# Shaping a minibinder for 6-carboxy-5,6,7,8-tetrahydropterin synthase

The target is 6-carboxy-5,6,7,8-tetrahydropterin synthase from Bacteroidota.

Target sequence: MIRLTKIFTFETAHALWGYDGKCKNIHGHSYKLYVTIKGNPLEDLNHKKNGMVMDFGDLKSIIKKLIIDPLDHAILLNVNSKHKELGEKLLLEGHKVVFTPYQPTCENMLLDFASKISSQLPEPIVLAKLKLFETETSYGEWILEDQ

Starting binder: GHHSEEEQDRLIDRLIEVLDNTKGRSPEAQLEAMKEVVREAMREGEVDPDFAEDQLRMLDFLARVFRRRNQ

Modelled complex:
């Protein structure tokens, strides 16, 4: 089995609200996402992708469509928060707002990303790991073997 | 924690109101007007300063994103 990693960046912000209404984390203006897949190189001499686990261009297209393009330059808002009405008004005024059914912490974003990516990878290729940096020095990880 | 949910709700309502009152203006003008509402609330002592700073960071992020999209 061989692991391949592609690295993506996107800019998004989120506001996290506790029960007392205090915002705890408005950070992570630039995210860096490491996507690690694993599989065996294709052994088919008649296939143009012979010797590849997966074409990096195909991986890029999947991740951009599912994750990067929807979130890049967006504000992530929990649909169940007191920001719901403000977010709806911002969206109507042309600001890029994405609503989430969960509080958009690094941890919850990783769980959501893992679910979305895993459902779109062609068999027998699997998602092995995600690493999401909120800052240059702080990151969370999702690891298949921990599931 | 010394601020109440009512203070936060009032600030959010003021932000919604100024957004409504700036319809048809540029996104930069809308965002700047919203930032001024936050600054005014801070000056009046109507909102926890940490909460206000978080709102300002959010509005600054939106402004930077808009400038990048239109350059």
């Amino acid at each position: 089995m061989i692991r391949l990693t592609k690295i993506f960046t996107f800019e998004t912000a989120h506001a996290l609200w506790g029960y007392d209404g205090k915002c705890k984390n408005i950070h992570g203006h630039s995210y860096k996402l490491y996507v690690t897949i694993k599989g065996n190189p294709l052994e088919d001499l008649n296939h143009k992708k012979n010797g590849m686990v997966m074409d990096f261009g195909d991986l890029k297209s999947i991740i951009k469509k599912l994750i990067i393009d929807p979130l890049d330059h967006a504000i992530l808002l929990n649909v169940n928060s007191k920001h719901k009405e403000l977010g709806e008004k911002l969206l109507l005024e042309g600001h890029k707002v994405v609503f989430t059914p969960y509080q958009p912490t690094c941890e919850n974003m990783l769980l959501d990303f893992a679910s979305k990516i895993s459902s779109q990878l062609p068999e027998p290729i699997v998602l092995a790991k995600l690493k999401l940096f909120e800052t240059e020095t702080s990151y969370g990880e999702w690891i298949l073997e921990d599931q | 924690g010394h601020h109440s949910e009512e203070e936060q709700d009032r600030l959010i309502d003021r932000l919604i109101e100024v957004l409504d009152n700036t319809k048809g203006r540029s996104p930069e003008a809308q965002l700047e007007a919203m930032k001024e509402v936050v600054r005014e609330a801070m000056r009046e002592g109507e909102v926890d300063p940490d909460f206000a700073e978080d709102q300002l960071r959010m509005l600054d992020f939106l402004a930077r994103v808009f400038r990048r999209r239109n350059q």

Every structure and every effect on binding described here is a computer prediction, not a measurement.

## Binder helix 3 and the middle of helix 1

Does the starting binder tolerate two swaps, D to A at position 54 and V to K at position 65, without losing affinity? Yes, and predicted affinity even improves greatly. Both sit in helix 3. Like the aspartate before it, A54 rests against target I26, while K65 gives up the valine's contact with target H73. Elsewhere, binder Q30 gains a hydrogen bond to target H95, and binder F51 reaches target C23.

A methyl group plausibly suits the nonpolar I26 better than a carboxylate does, though neither swap is tested alone. This design becomes the template, the best so far, on which the next round builds.

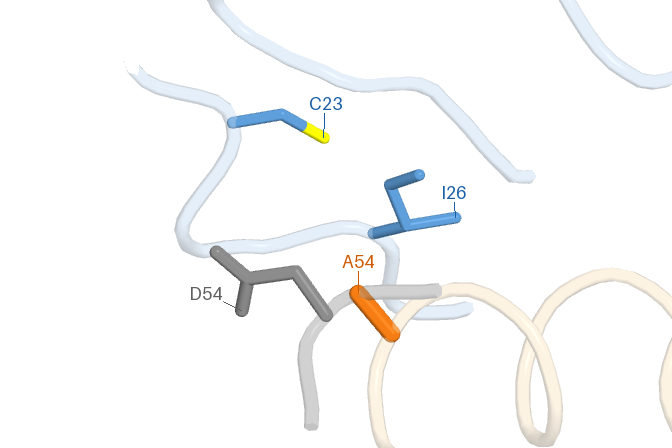
D to A at binder position 54 beside target C23 and I26, with the old side chain gray, the new one orange and target residues blue. Each close-up shows one of several predicted models, with close polar atoms joined by dashes; the description keeps to bonds found in a majority of the models.

Do I to Y at position 16, Q to Y at position 30 and F to N at position 61 give better affinity than the template has? No, predicted affinity is far poorer, and the binder cannot be placed reliably. In the template, I16 in helix 1 lies against target E85, L86 and K89, and Q30 in helix 2 hydrogen-bonds to target E93 and H95. F61 in helix 3 covers target E11, T12, A13, H73, A74 and I75. A small, polar asparagine is unlikely to replace that ring, but any of the swaps could be responsible, and all are dropped.

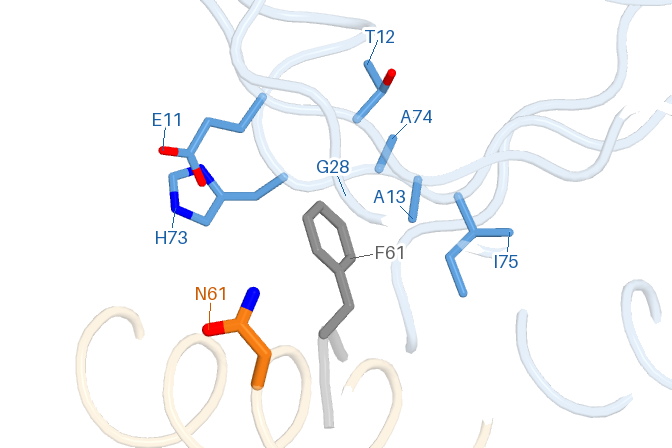
F to N at position 61, laid onto the template's pose, with target E11, T12, A13, H73, A74 and I75.

Would I to V at position 16, D to N at position 20 and K to P at position 23 hurt how the binder sticks? Yes, they are predicted to hurt badly, leaving no trustworthy pose. Valine shortens the side chain facing target L86, and asparagine removes the charge behind binder D20's salt bridge with target K89. Proline restricts a loop where binder K23 only grazes target E93. The shares of blame are unknown, and the template stands.

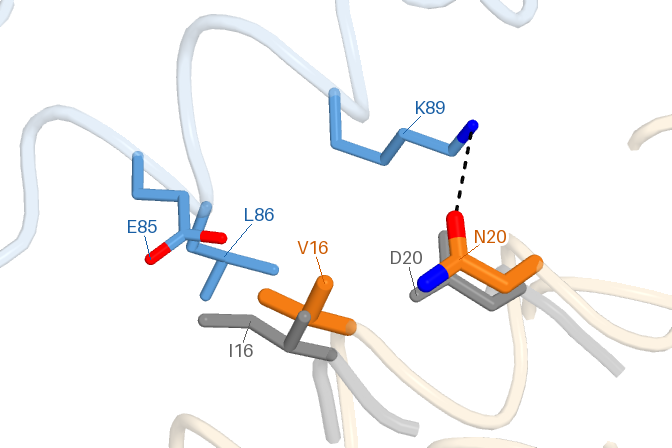
I to V at position 16 and D to N at position 20, with target E85, L86 and K89.

## Around target H83 and E93

Are Q to E at position 55, R to G at position 57 and K to V at position 65 tolerated? Yes, and computed affinity improves. Binder Q55 only brushed target L86, whereas E55 sits against target H83 and hydrogen-bonds to it, a natural pairing of carboxylate and histidine. G57 gives up the arginine's faint touch on target I26, and the restored V65 meets target H73 again.

The gain comes despite losing binder F51's contact with target C23 and a salt bridge from binder R64 to target E11. The credit cannot be divided, and all three helix 3 swaps enter the template.

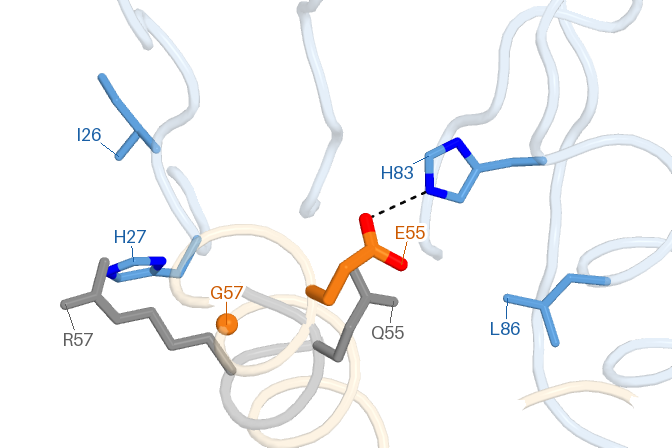
Q to E at position 55 and R to G at position 57, with target I26, H27, H83 and L86.

Does Q to K at position 30 give better affinity than the template has? Yes, the prediction is for better affinity. The glutamine hydrogen-bonded to target E93 and H95, while the lysine lies along E93 and forms a salt bridge with it. This lone swap suggests that a positive charge suits the spot.

More distant contacts change too. Binder E5 meets target W17, and binder Q8 hydrogen-bonds to the backbone of target G18 and Y19. Binder D9 loses its salt bridge with target K82, and binder M34 leaves target L90. K30 is carried forward.

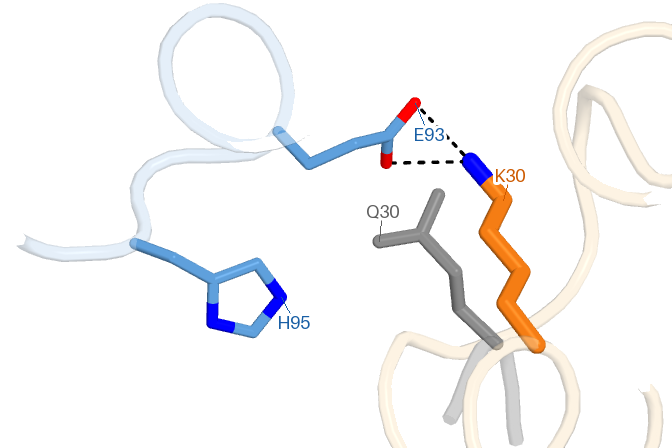
Q to K at position 30, with target E93 and H95.

## Binder position 54 and its surroundings

Would D to A at position 9, E to D at position 28 and A to L at position 54 hurt binding? No, they likely have no real effect on predicted affinity. In helix 1, D9 hydrogen-bonded to target W17 and leaned on K82, and alanine only skims them. Position 28, in helix 2, makes no lasting target contact with either residue.

L54 trades target A15 and I26 for L16 and Y19. Binder Q8 settles against target W17 and G18, while binder L19 leaves target L90, among other changes. Gains and losses may cancel, and the template is unchanged.

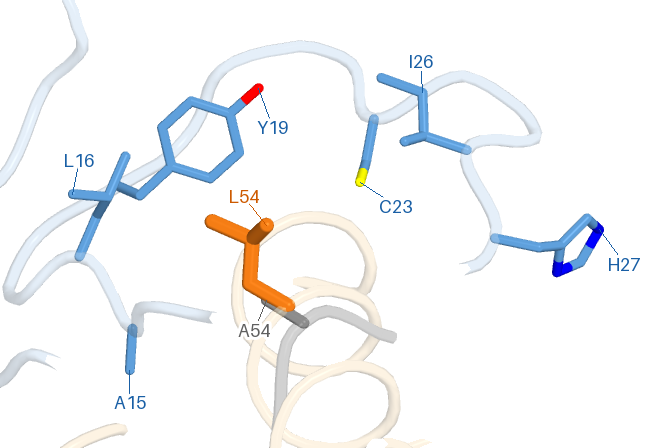
A to L at position 54, with target A15, L16, Y19, C23, I26 and H27.

Is A to L at position 54 tolerated on its own? No, predicted affinity falls. The leucine keeps target A15 but loses I26. Binder Q8 loses its bonds to the target backbone and binder D9 its bond to target W17, although both gain contacts with target K82. Leucine misses I26 in both rounds that try it, so alanine's small size probably fits better here. A54 stays.

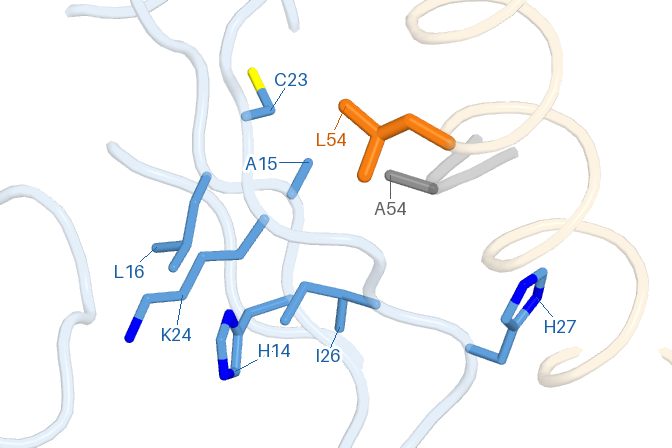
A to L at position 54, with target H14, A15, L16, C23, I26 and H27.

## Nonpolar patches and the binder's loops

Do S to Y at position 4, M to Y at position 58 and R to N at position 69 improve on the template's affinity? No, the modelled affinity is much poorer, with no dependable pose. Binder S4, early in helix 1, hardly reaches target Y19. In helix 3, M58 rests on target I75, and R69 hydrogen-bonds to the backbone of target G94. Tyrosine may be too rigid to replace methionine, and asparagine too short to replace arginine, but neither idea is tested separately. None of the swaps is kept.

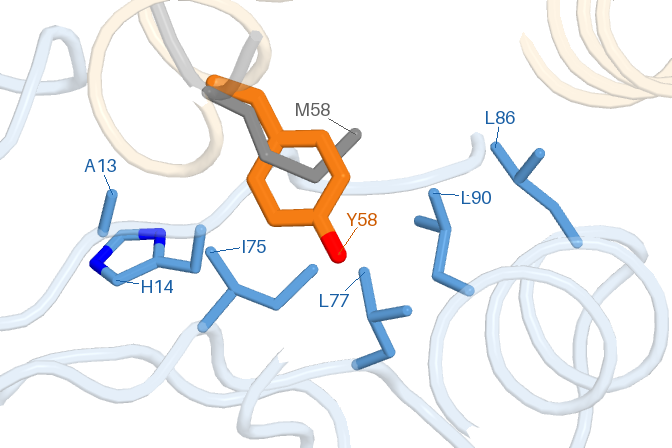
M to Y at position 58, laid onto the template's pose, with target A13, I75, L77, L86 and L90.

Would G to H at position 1 and I to Q at position 12 weaken the binder's hold? Yes, they are predicted to weaken it severely, and no clear pose emerges. Binder G1, at the chain's tip, only just reaches target D20. Binder I12 in helix 1 nestles against target K82, H83 and L86, so a polar amide there is the likelier cause. Both swaps are discarded.

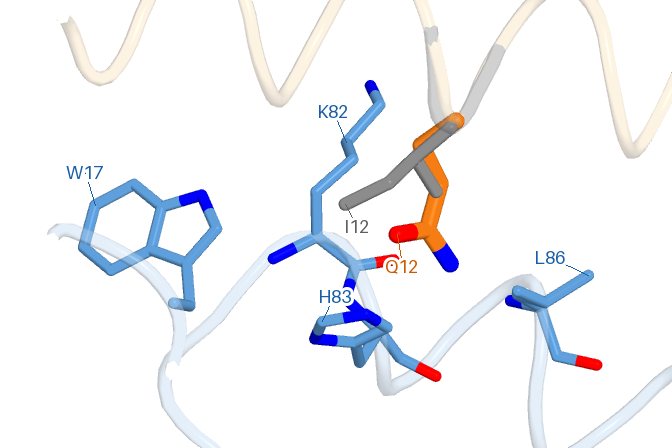
I to Q at position 12, laid onto the template's pose, with target W17, K82, H83 and L86.

Can the binder take D to S at position 48 without losing affinity? No, computed affinity drops sharply, and the binder's placement becomes uncertain. D48 sits in the loop before helix 3 and has no persistent contact with the target, so the contacts do not explain this. It may help shape the binder itself, and it stays in the template.

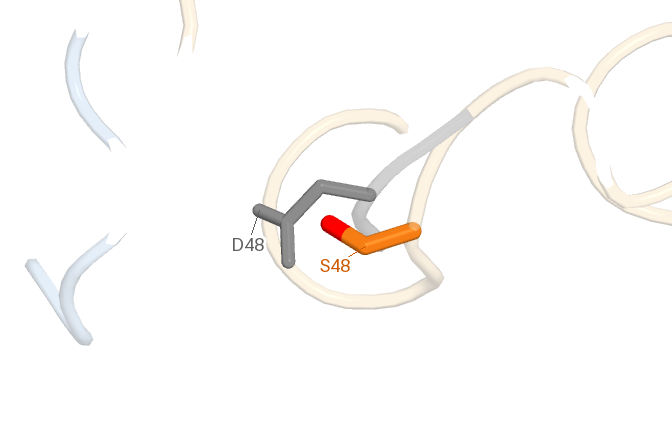
D to S at position 48, laid onto the template's pose, with no target residue near enough to draw.

Does L to E at position 31 give better affinity than the template has? No, expected affinity is far poorer, and the model finds no convincing pose. Binder L31 in helix 2 lies against target H95. Glutamate puts a charge into that nonpolar contact, in the same region as the acidic target E93, which may explain the loss. The leucine remains.

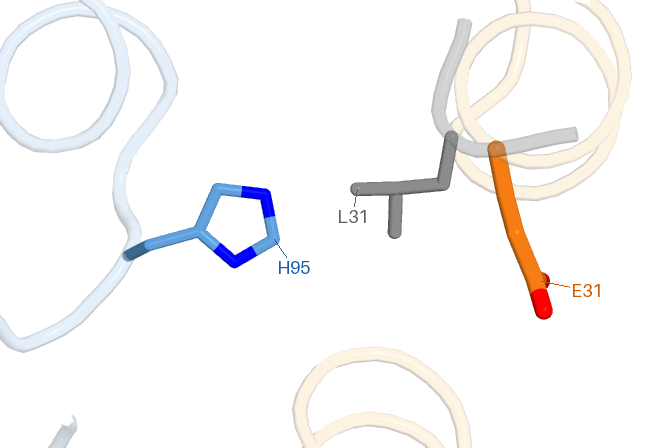
L to E at position 31, with target H95.

Would I to L at position 16, E to V at position 55 and R to F at position 69 hurt binding? Yes, the predicted harm is large, and the pose is unresolved. Leucine keeps position 16 nonpolar but changes the shape presented to target E85, L86 and K89. The valine and phenylalanine side chains cannot make the hydrogen bonds to target H83 and G94. With these effects entangled, the template stands.

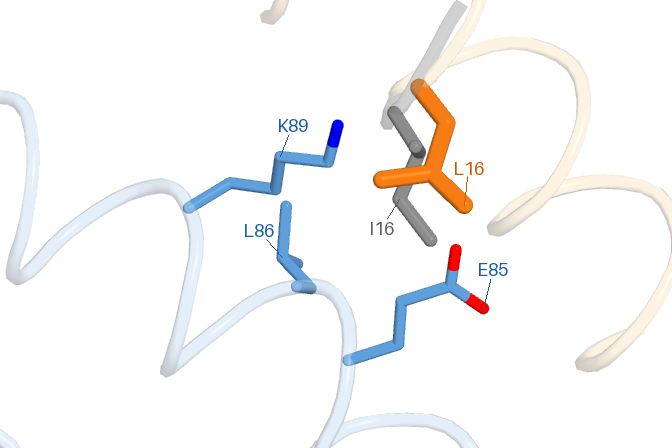
I to L at position 16, laid onto the template's pose, with target E85, L86 and K89.

Are Q to N at position 8, M to Y at position 58 and F to V at position 61 tolerated? No, much of the predicted affinity is lost, along with any reliable pose. Asparagine may fall short of the backbone of target G18 and Y19, which Q8 reaches. The other swaps reshape both residues covering target I75, adding a ring at 58 and removing one at 61. No single cause can be identified, and none is adopted.

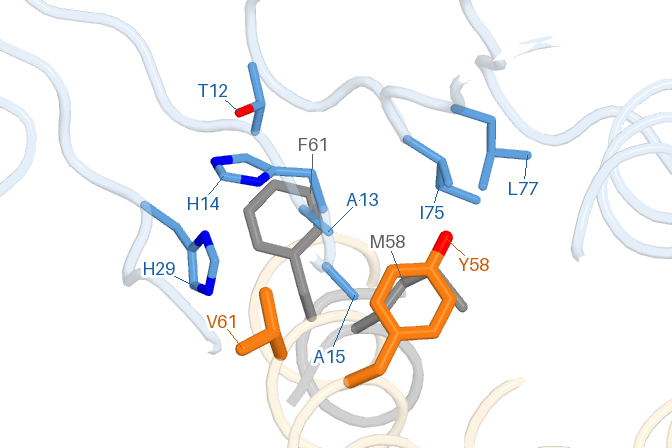
F to V at position 61 and M to Y at position 58, with target T12, A13, H14, A15, I75 and L77.

## Around target W17, K82 and K89

Do D to E at position 20, F to L at position 51 and E to Q at position 55 raise affinity above the template's? No, predicted affinity is far lower. Binder E20 preserves the salt bridge with target K89. However, L51 loses the phenylalanine's contact with target H83, and Q55 leaves H83 for target W17. Binder E5 and D9 also lose their hold on W17, although Q8 moves against it.

Abandoning H83 from both helix 3 positions is a plausible cause, consistent with the earlier gain when E55 arrived. The template is retained.

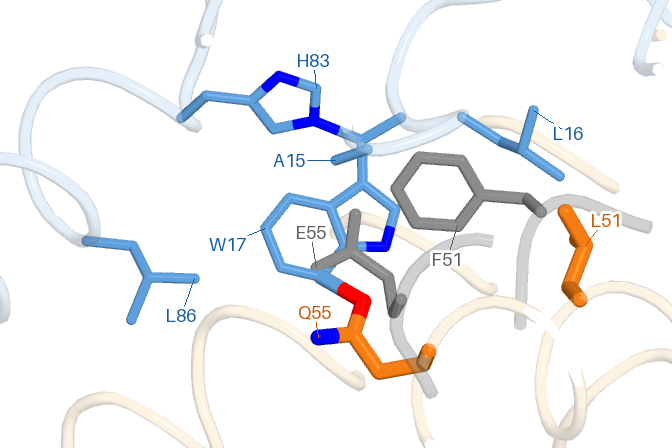
E to Q at position 55 and F to L at position 51, with target A15, L16, W17, H83 and L86.

Would I to H at position 12 hurt how the binder sticks? Yes, it is predicted to hurt greatly, with no credible pose left. This time the position changes alone. Histidine, like the glutamine tried earlier, brings polar atoms to where isoleucine meets target K82, H83 and L86. The site appears to favor a nonpolar side chain, and I12 stays.

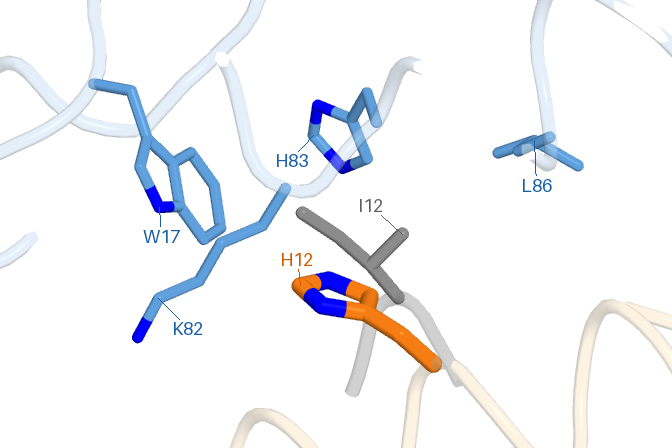
I to H at position 12, with target W17, K82, H83 and L86.

Does affinity survive G to N at position 1, S to Y at position 4 and I to H at position 16? No, the computed loss is large, and the pose is in doubt. Binder G1 and S4 make only glancing contacts, with target D20 and Y19. Replacing I16 with a polar ring beside target L86 seems more disruptive, though position 16 is never changed alone. These swaps are set aside.

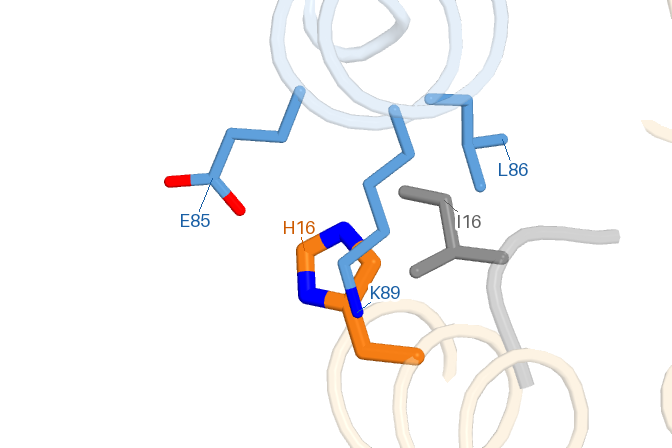
I to H at position 16, with target E85, L86 and K89.

Do D to A at position 9 and D to S at position 48 give better affinity than the template has? No, predicted affinity is much poorer, and the binder shifts on the target. A9 loses the hydrogen bond to target W17 and scarcely reaches K82, while S48, like the aspartate, holds no target residue. Binder L15 and L19 slip off target L86 and L90, although binder M58 and F66 find target I26 and H95.

The swap at 48 is damaging alone, whereas A9 appears earlier in a neutral combination, so suspicion falls mainly on S48. Neither is kept.

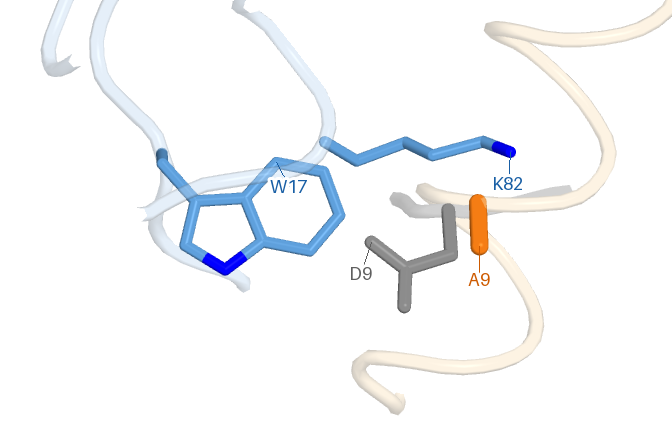
D to A at position 9, with target W17 and K82.

## What this target wants from a binder

The best design overall is the template from round 5: GHHSEEEQDRLIDRLIEVLDNTKGRSPEAKLEAMKEVVREAMREGEVDPDFAEAELGMLDFLARVFRRRNQ

It differs from the start at K30, A54, E55 and G57. Its predicted binding is far better, and its interface is modelled with confidence.

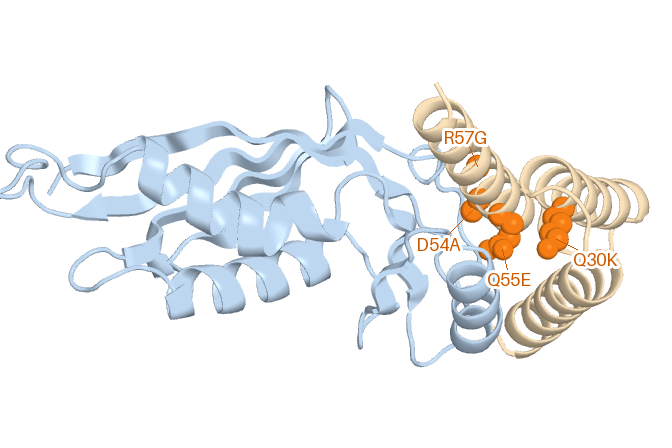
The final complex, with the target pale blue, the binder pale orange and the side chains that differ from the start as orange spheres.

The predictions favor a nonpolar center. Binder I12, L15, I16 and L19 cover the target helix bearing L86 and L90, and binder L31 meets target H95. Binder M58, F61 and L62 gather around target I75, with the ring of F61 spanning the neighboring strands. Position 54 does best with a small side chain against target A15 and I26.

Around that center, the predictions favor matched polar partners: lysine at binder position 30 for target E93, glutamate at 55 beside F51 for target H83, and an acid at 20 for target K89. Binder Q8 and R69 supply hydrogen bonds to the target backbone. Single swaps support I12, K30, L31, D48 and A54, while the case for the others rests on grouped swaps and modelled contacts.

The predictions argue against polar or charged residues at binder positions 12 and 31, leucine at 54 and serine at 48, even though that loop position has no steady contact with the target. Every combination that alters I16, M58, F61 or R69 also fares badly, so those residues are best preserved until tested one at a time.